Designing a minibinder against DaaA

The target was DaaA, the F1845 fimbrial adhesin operon transcriptional regulator from Enterobacteriaceae.

Target sequence, possibly one domain of the protein: MNSSDLYLSKKHGRTLSPGKMSESQFWLLAEISPVHSEKVLNALRDFLVLGYTRREACERHEVSQGYFSGALGRIQRTHQAVNRLVPFYISEAGIPYTG

Starting binder sequence: PSLDERLEKIAEKYFGGNKEAKDFVLDQLFEFDDSEDVRAEAILTFDGDNLIIRSYYPNSGKLEINSTSVKGMSKSAREDFFADLQEAWDEAQQ

Predicted starting complex, target first:
Amino acid sequence: MNSSDLYLSKKHGRTLSPGKMSESQFWLLAEISPVHSEKVLNALRDFLVLGYTRREACERHEVSQGYFSGALGRIQRTHQAVNRLVPFYISEAGIPYTG
Amino acid sequence: PSLDERLEKIAEKYFGGNKEAKDFVLDQLFEFDDSEDVRAEAILTFDGDNLIIRSYYPNSGKLEINSTSVKGMSKSAREDFFADLQEAWDEAQQ
Repeated sequence: MNSSDLYLSKKHGRTLSPGKMSESQFWLLAEISPVHSEKVLNALRDFLVLGYTRREACERHEVSQGYFSGALGRIQRTHQAVNRLVPFYISEAGIPYTG
Repeated sequence: PSLDERLEKIAEKYFGGNKEAKDFVLDQLFEFDDSEDVRAEAILTFDGDNLIIRSYYPNSGKLEINSTSVKGMSKSAREDFFADLQEAWDEAQQ
């Protein structure tokens, strides 16, 4: 007998995936993000830069997955904000603006 | 709260007494949400004593089918889990 199904679709395109971020990009994002714990920053680096799973990263740095998830959300929001700003810096062939 | 925080609370609410199922649900949902494939789809089905999660990733053509035992989970708990999960997921897509 078939039971009810639940269908989930992904439609957002700026989700941060494991192992896809360079070391340099990570620390720049971390610098401007409201994430201050050294432990959770190292767990985030494991996930975003090195490609560890969430479970592995959290275990390695003694961070709860709930705390990790909150911090990842803050990094993701910072990342999205930066992406929205990009056109203002490169719209004229990458020439920097001065106020 | 973030989607990830809501998913952890939902998994604890419905699977806190079944560590294997709790870990399964979170691992599968986080893997799905972590994917860069914005057209990916997942189907969750209760079939007998099993929760089956089927995830399709059009960009790579990958289809994943995984299951865990949810023996003892009542029909009402199954329905409430899907309702809570659907609500959290839909709100995160806005």

Every structure and outcome described here was computed, and none rests on a measurement.

The first trial changed the binder's D to L at position 37 and A to K at position 42. Predicted binding was reduced, so the starting design remained the reference. Loop residue D37 had only grazed target K10, while A42, in the first strand, had paired backbone to backbone with target L8. The variant could not be placed reliably on the target. A long, charged lysine may have disturbed the strand pairing, but neither mutation was tested alone.

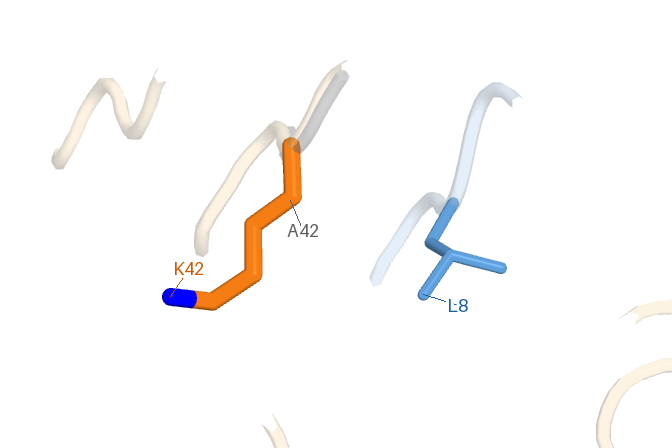
A to K at position 42 near target L8, with the variant laid onto the earlier pose, the old side chain gray, the new one orange and the target blue. Dashes in these pictures mark polar contacts in a single prediction; a bond that most other predictions lack is treated as absent in the text.

Trial 2 combined E to L at position 8 with D to N at position 33, and scored above the reference. In the first helix, binder L8 still lay against target Q65 but gave up the glutamate's hydrogen bonds to target G66 and S69. In the second helix, N33 kept the backbone hydrogen bond to target K10. Binder E36 also traded packing against target S17 for a salt bridge with target K20. Nonpolar contact may suffice at position 8, although the gain could have come from either mutation. Both were carried forward.

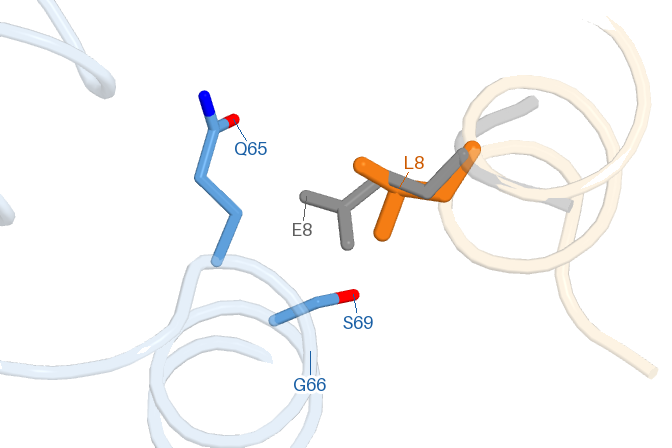
E to L at position 8, with target Q65, G66 and S69.

F to M at position 30, in trial 3, was disfavored by the calculation. Both side chains reached from the second helix to target R54, so the contact itself did not explain the difference. Plausibly a flat, rigid ring offered the arginine a better surface than a flexible methionine did.

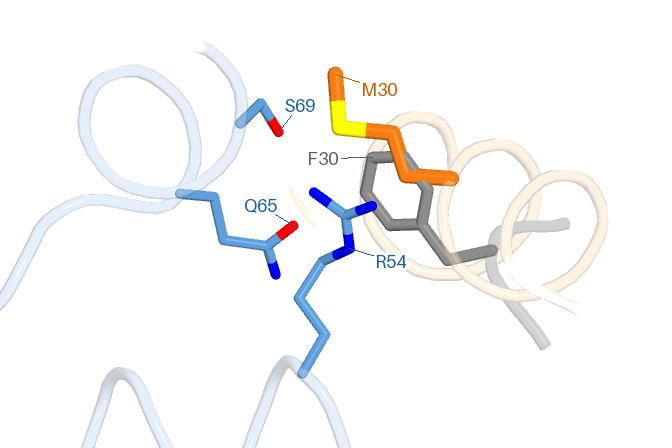
F to M at position 30, with target R54, Q65 and S69.

Trial 4 changed D to E at position 4, in the first helix, and scored below the reference. Like the aspartate, the glutamate formed a salt bridge with target R54 and both touched and hydrogen-bonded to target S69. The extra methylene may have carried a conformational cost, but the contacts showed no cause.

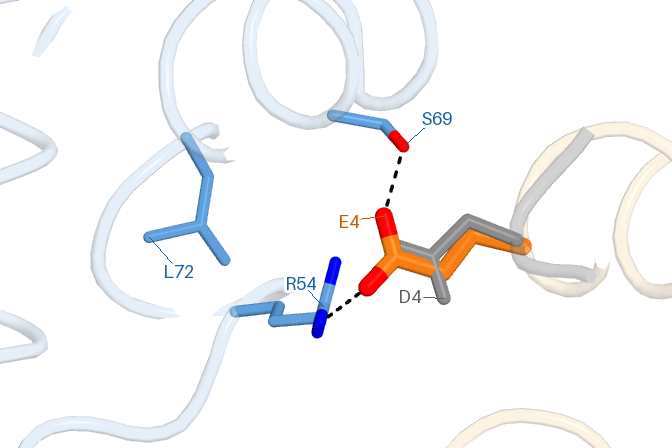
D to E at position 4, with target R54, S69 and L72.

In trial 5, D to P at position 4 left predicted binding essentially unchanged, and the aspartate stayed. Proline made no lasting contact with the target, and the binder settled into a different pose. Binder L8 came off target Q65, F30 came off target R54, and D34 lost a backbone hydrogen bond to target S17. Why these losses cost so little was unclear, but the salt bridge at position 4 was apparently dispensable in this pose.

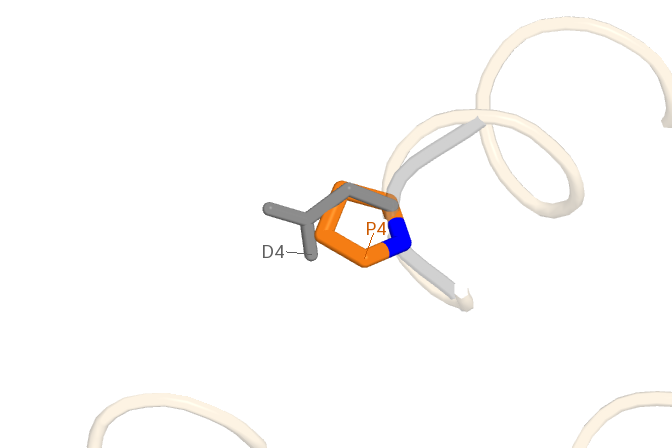
D to P at position 4, with the old binder laid onto the new pose and no target residue near enough to draw.

Trial 6, L to F at position 85 in the third helix, scored level with the reference and was not kept. Leucine had rested against target L6, and the larger ring reached target L8 as well. Elsewhere, the gains included a salt bridge from binder D34 to target R14, while the losses included that residue's backbone hydrogen bond to target S17. These changes may have canceled out.

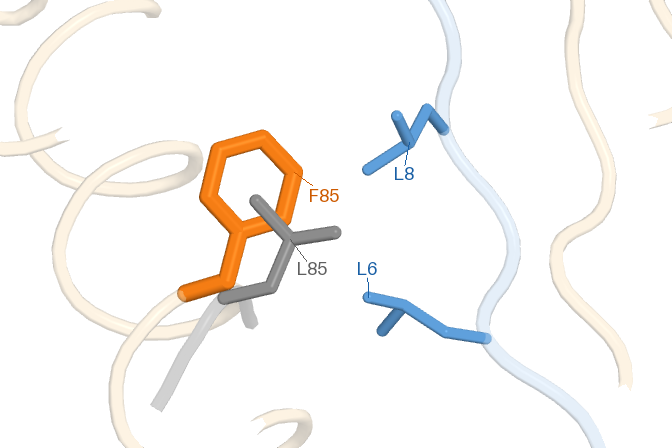
L to F at position 85, with target L6 and L8.

Trial 7 paired D to Q at position 4 with F to L at position 82, and predicted binding was reduced. The neutral glutamine held neither target R54 nor S69. In the third helix, L82 still met target S4 and L6 but no longer reached D5. Binder D27 also lost its salt bridge with target R55, and binder L8 and F30 parted from target Q65 and R54, respectively. The interface seemed to loosen broadly, and either mutation could have been responsible.

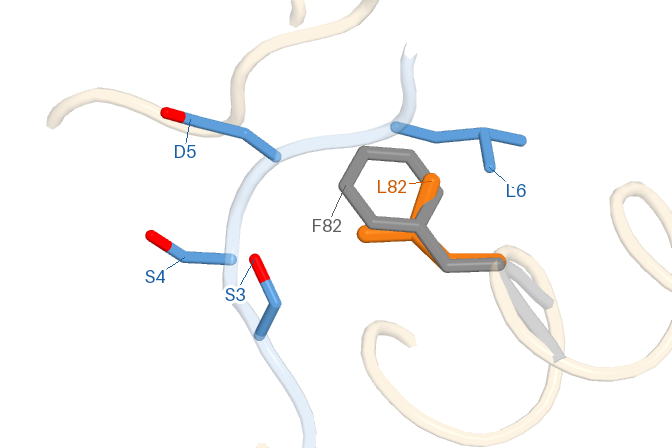
F to L at position 82, with target S4, D5 and L6 and the old binder laid onto the new pose.

With I to F at position 43, trial 8 made no appreciable difference to predicted binding. The isoleucine, on the pairing strand, had touched target D5 and Y7, whereas phenylalanine touched only Y7. Contact between aromatic rings may have made up for the lost neighbor. Isoleucine was retained.

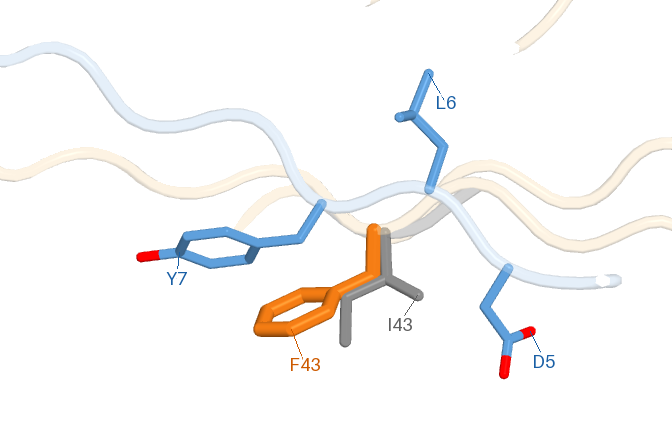
I to F at position 43, with target D5, L6 and Y7.

Trial 9 introduced D to S at position 23 and V to E at position 38, and scored about the same as the reference. In the second helix, S23 hydrogen-bonded to target R55, which the aspartate had leaned against. In the loop, E38 formed a salt bridge with target K10, which valine had only brushed. Such polar pairings often gain little because they replace interactions with water, and that may have applied here. Neither mutation was kept.

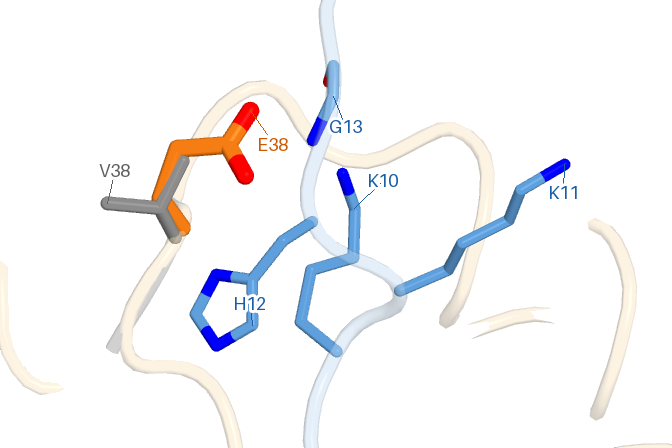
V to E at position 38, with target K10, K11, H12 and G13.

Trial 10 changed V to S at position 38. Predicted binding was improved, and this design became the reference. Valine had skimmed target K10, K11 and G13, and serine did much the same while also coming near H12. Such light contacts hardly explained the gain. A small polar residue may have suited the loop's shape or solvation better than either branched valine or long glutamate.

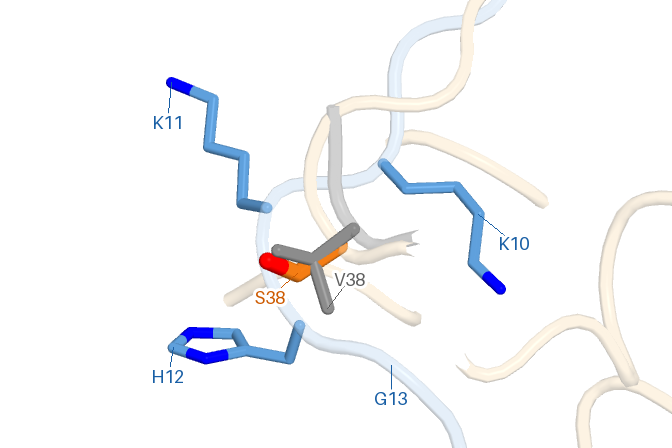
V to S at position 38, with target K10, K11, H12 and G13.

Trial 11 applied F to M at position 30 to the new reference and scored below it. This time methionine had no stable partner on the target, and the pose moved. Binder E41 picked up target S9, but binder D4, L8 and D23 lost their respective interactions with target R54, Q65 and R55. This suggested that the ring against R54 helped seat the first two helices.

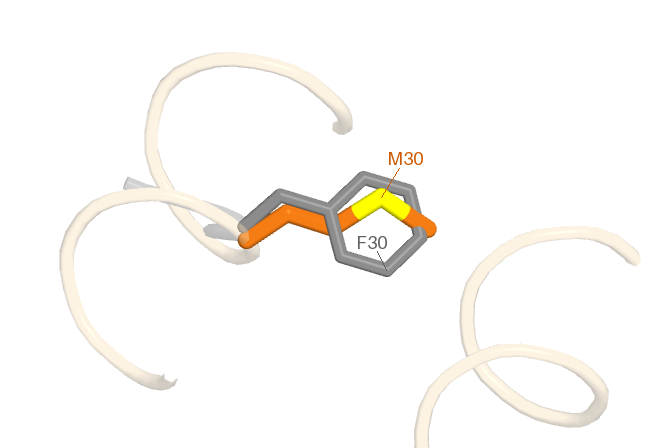
F to M at position 30, with the old binder laid onto the new pose and no target residue near enough to draw.

F to N at position 30, in trial 12, was disfavored by the calculation. Asparagine still touched target R54. Binder F32 and D34 gained packing against target S9 and P18, respectively, while D27 lost packing against target R55 and Q93 lost its hydrogen bond to the target K11 backbone. With both a flexible nonpolar residue and a small polar one falling short, the likeliest reading was that R54 preferred a broad aromatic face.

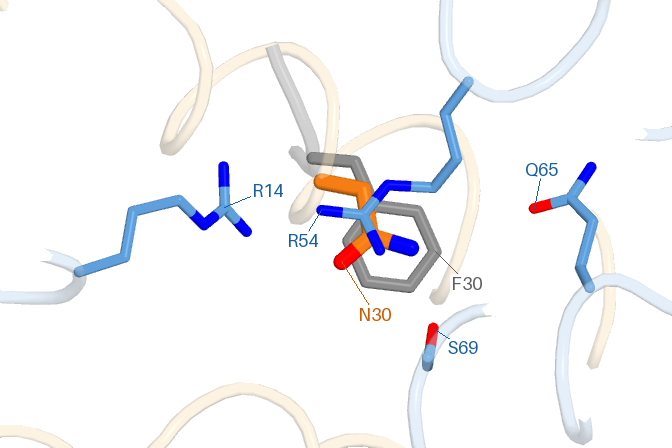
F to N at position 30, with target R14, R54, Q65 and S69.

Trial 13 combined L to I at position 8 with D to H at position 27, and predicted binding was reduced. Isoleucine preserved the contact with target Q65. Histidine, in the second helix, scarcely reached target R55, where aspartate had made a salt bridge, and binder D23 slipped off that arginine too. Loss of the charge pair was a plausible cause, though the isoleucine could not be excluded.

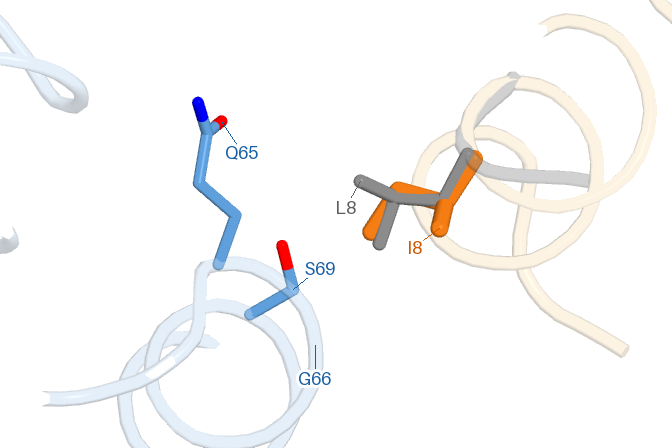
L to I at position 8, with target Q65, G66 and S69.

In trial 14, D to W at position 27 and S to W at position 35 together scored below the reference. W27 spread across target R54, R55, C58 and Q65 but could not form the salt bridge, while W35 merely kept the loop's backbone hydrogen bond to target K10. Neighboring contacts rearranged, with binder L8 moving from target Q65 to G66 and binder F32 leaving target L8. The added bulk apparently did not repay the lost charge and disturbed packing, though the two mutations' effects could not be separated.

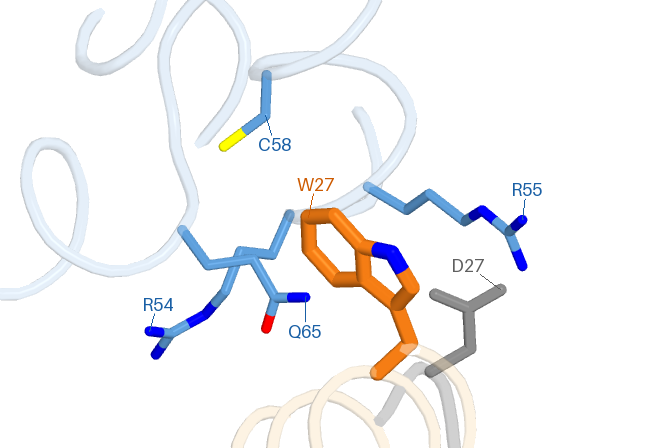
D to W at position 27, with target R54, R55, C58 and Q65.

Trial 15 changed W to M at position 89, in the third helix, and the calculation disfavored it. Methionine still lay against target L8, but it had no indole NH to donate to the backbone of target S9. Binder Q93 lost its hydrogen bond to target K11, E36 its backbone bond to target S17, and I43 its contact with target Y7. Tryptophan probably mattered because it supplied both a large nonpolar surface and a hydrogen bond.

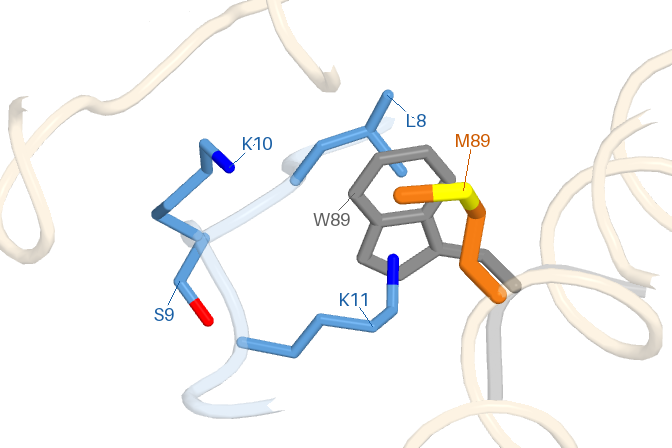
W to M at position 89, with target L8, S9, K10 and K11.

Trial 16 brought N to D at position 33 together with Q to K at position 86. The pair was favored by the calculation and kept. The restored aspartate held the backbone hydrogen bond to target K10 and added a salt bridge with target R14. In the third helix, K86 rested against target L6 as glutamine had, presumably through its aliphatic stem. The new charge pair offered the most visible explanation, but neither mutation was isolated.

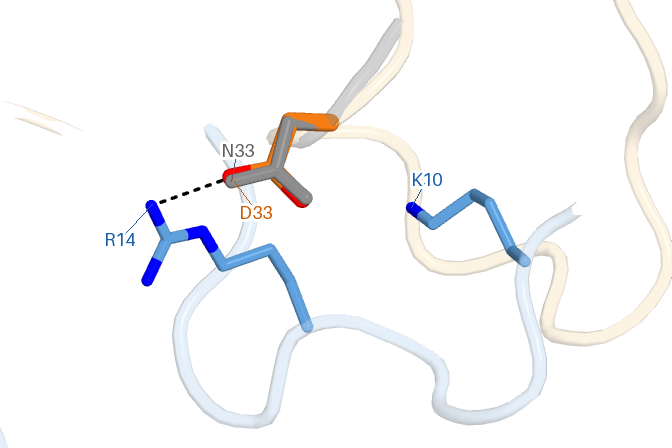
N to D at position 33, with target K10 and R14.

That design was the best overall, and its predicted binding was far above that of the start, with a confidently modeled interface. It carried E to L at position 8, V to S at position 38 and Q to K at position 86, while position 33 had returned to its original aspartate.

Final binder sequence: PSLDERLLKIAEKYFGGNKEAKDFVLDQLFEFDDSEDSRAEAILTFDGDNLIIRSYYPNSGKLEINSTSVKGMSKSAREDFFADLKEAWDEAQQ

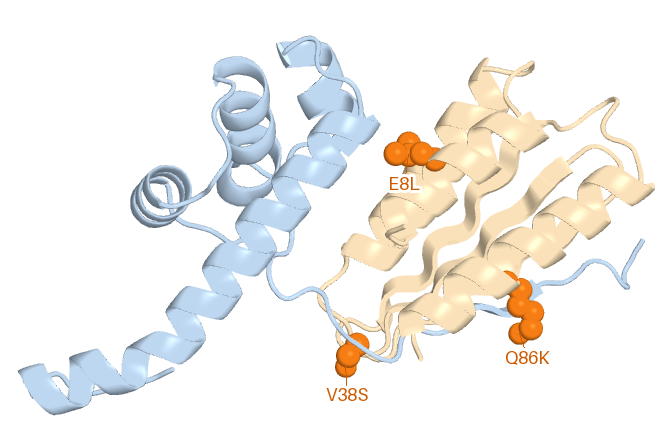
The whole final complex, with the target pale blue, the binder pale orange and the side chains that differ from the start as orange spheres.

Taken together, the predictions favored a binder whose backbone at positions 40, 42 and 44 paired with target K10, L8 and L6, with binder F32, F82, L85 and W89 covering those target leucines. Tryptophan was preferred to methionine at position 89, whereas larger rings at 43 and 85 brought no benefit. Lysine at 42, tested only alongside leucine at 37, was a change to avoid. In the loop, the preference at position 38 was for a small, polar serine.

Against the target's basic R14, R54 and R55, the predictions favored aspartates at binder positions 4, 27, 33 and 34, with phenylalanine at 30 lying against R54. The case for that ring was the most direct, since each replacement reduced predicted binding. Position 34 was never varied, and position 4 tolerated proline in a different pose but not the longer glutamate. Leucine at 8, aspartate at 33 and lysine at 86 were supported only by paired mutations, as was the avoidance of histidine or tryptophan at 27. Added bulk or an extra contact was not in itself enough to improve predicted binding.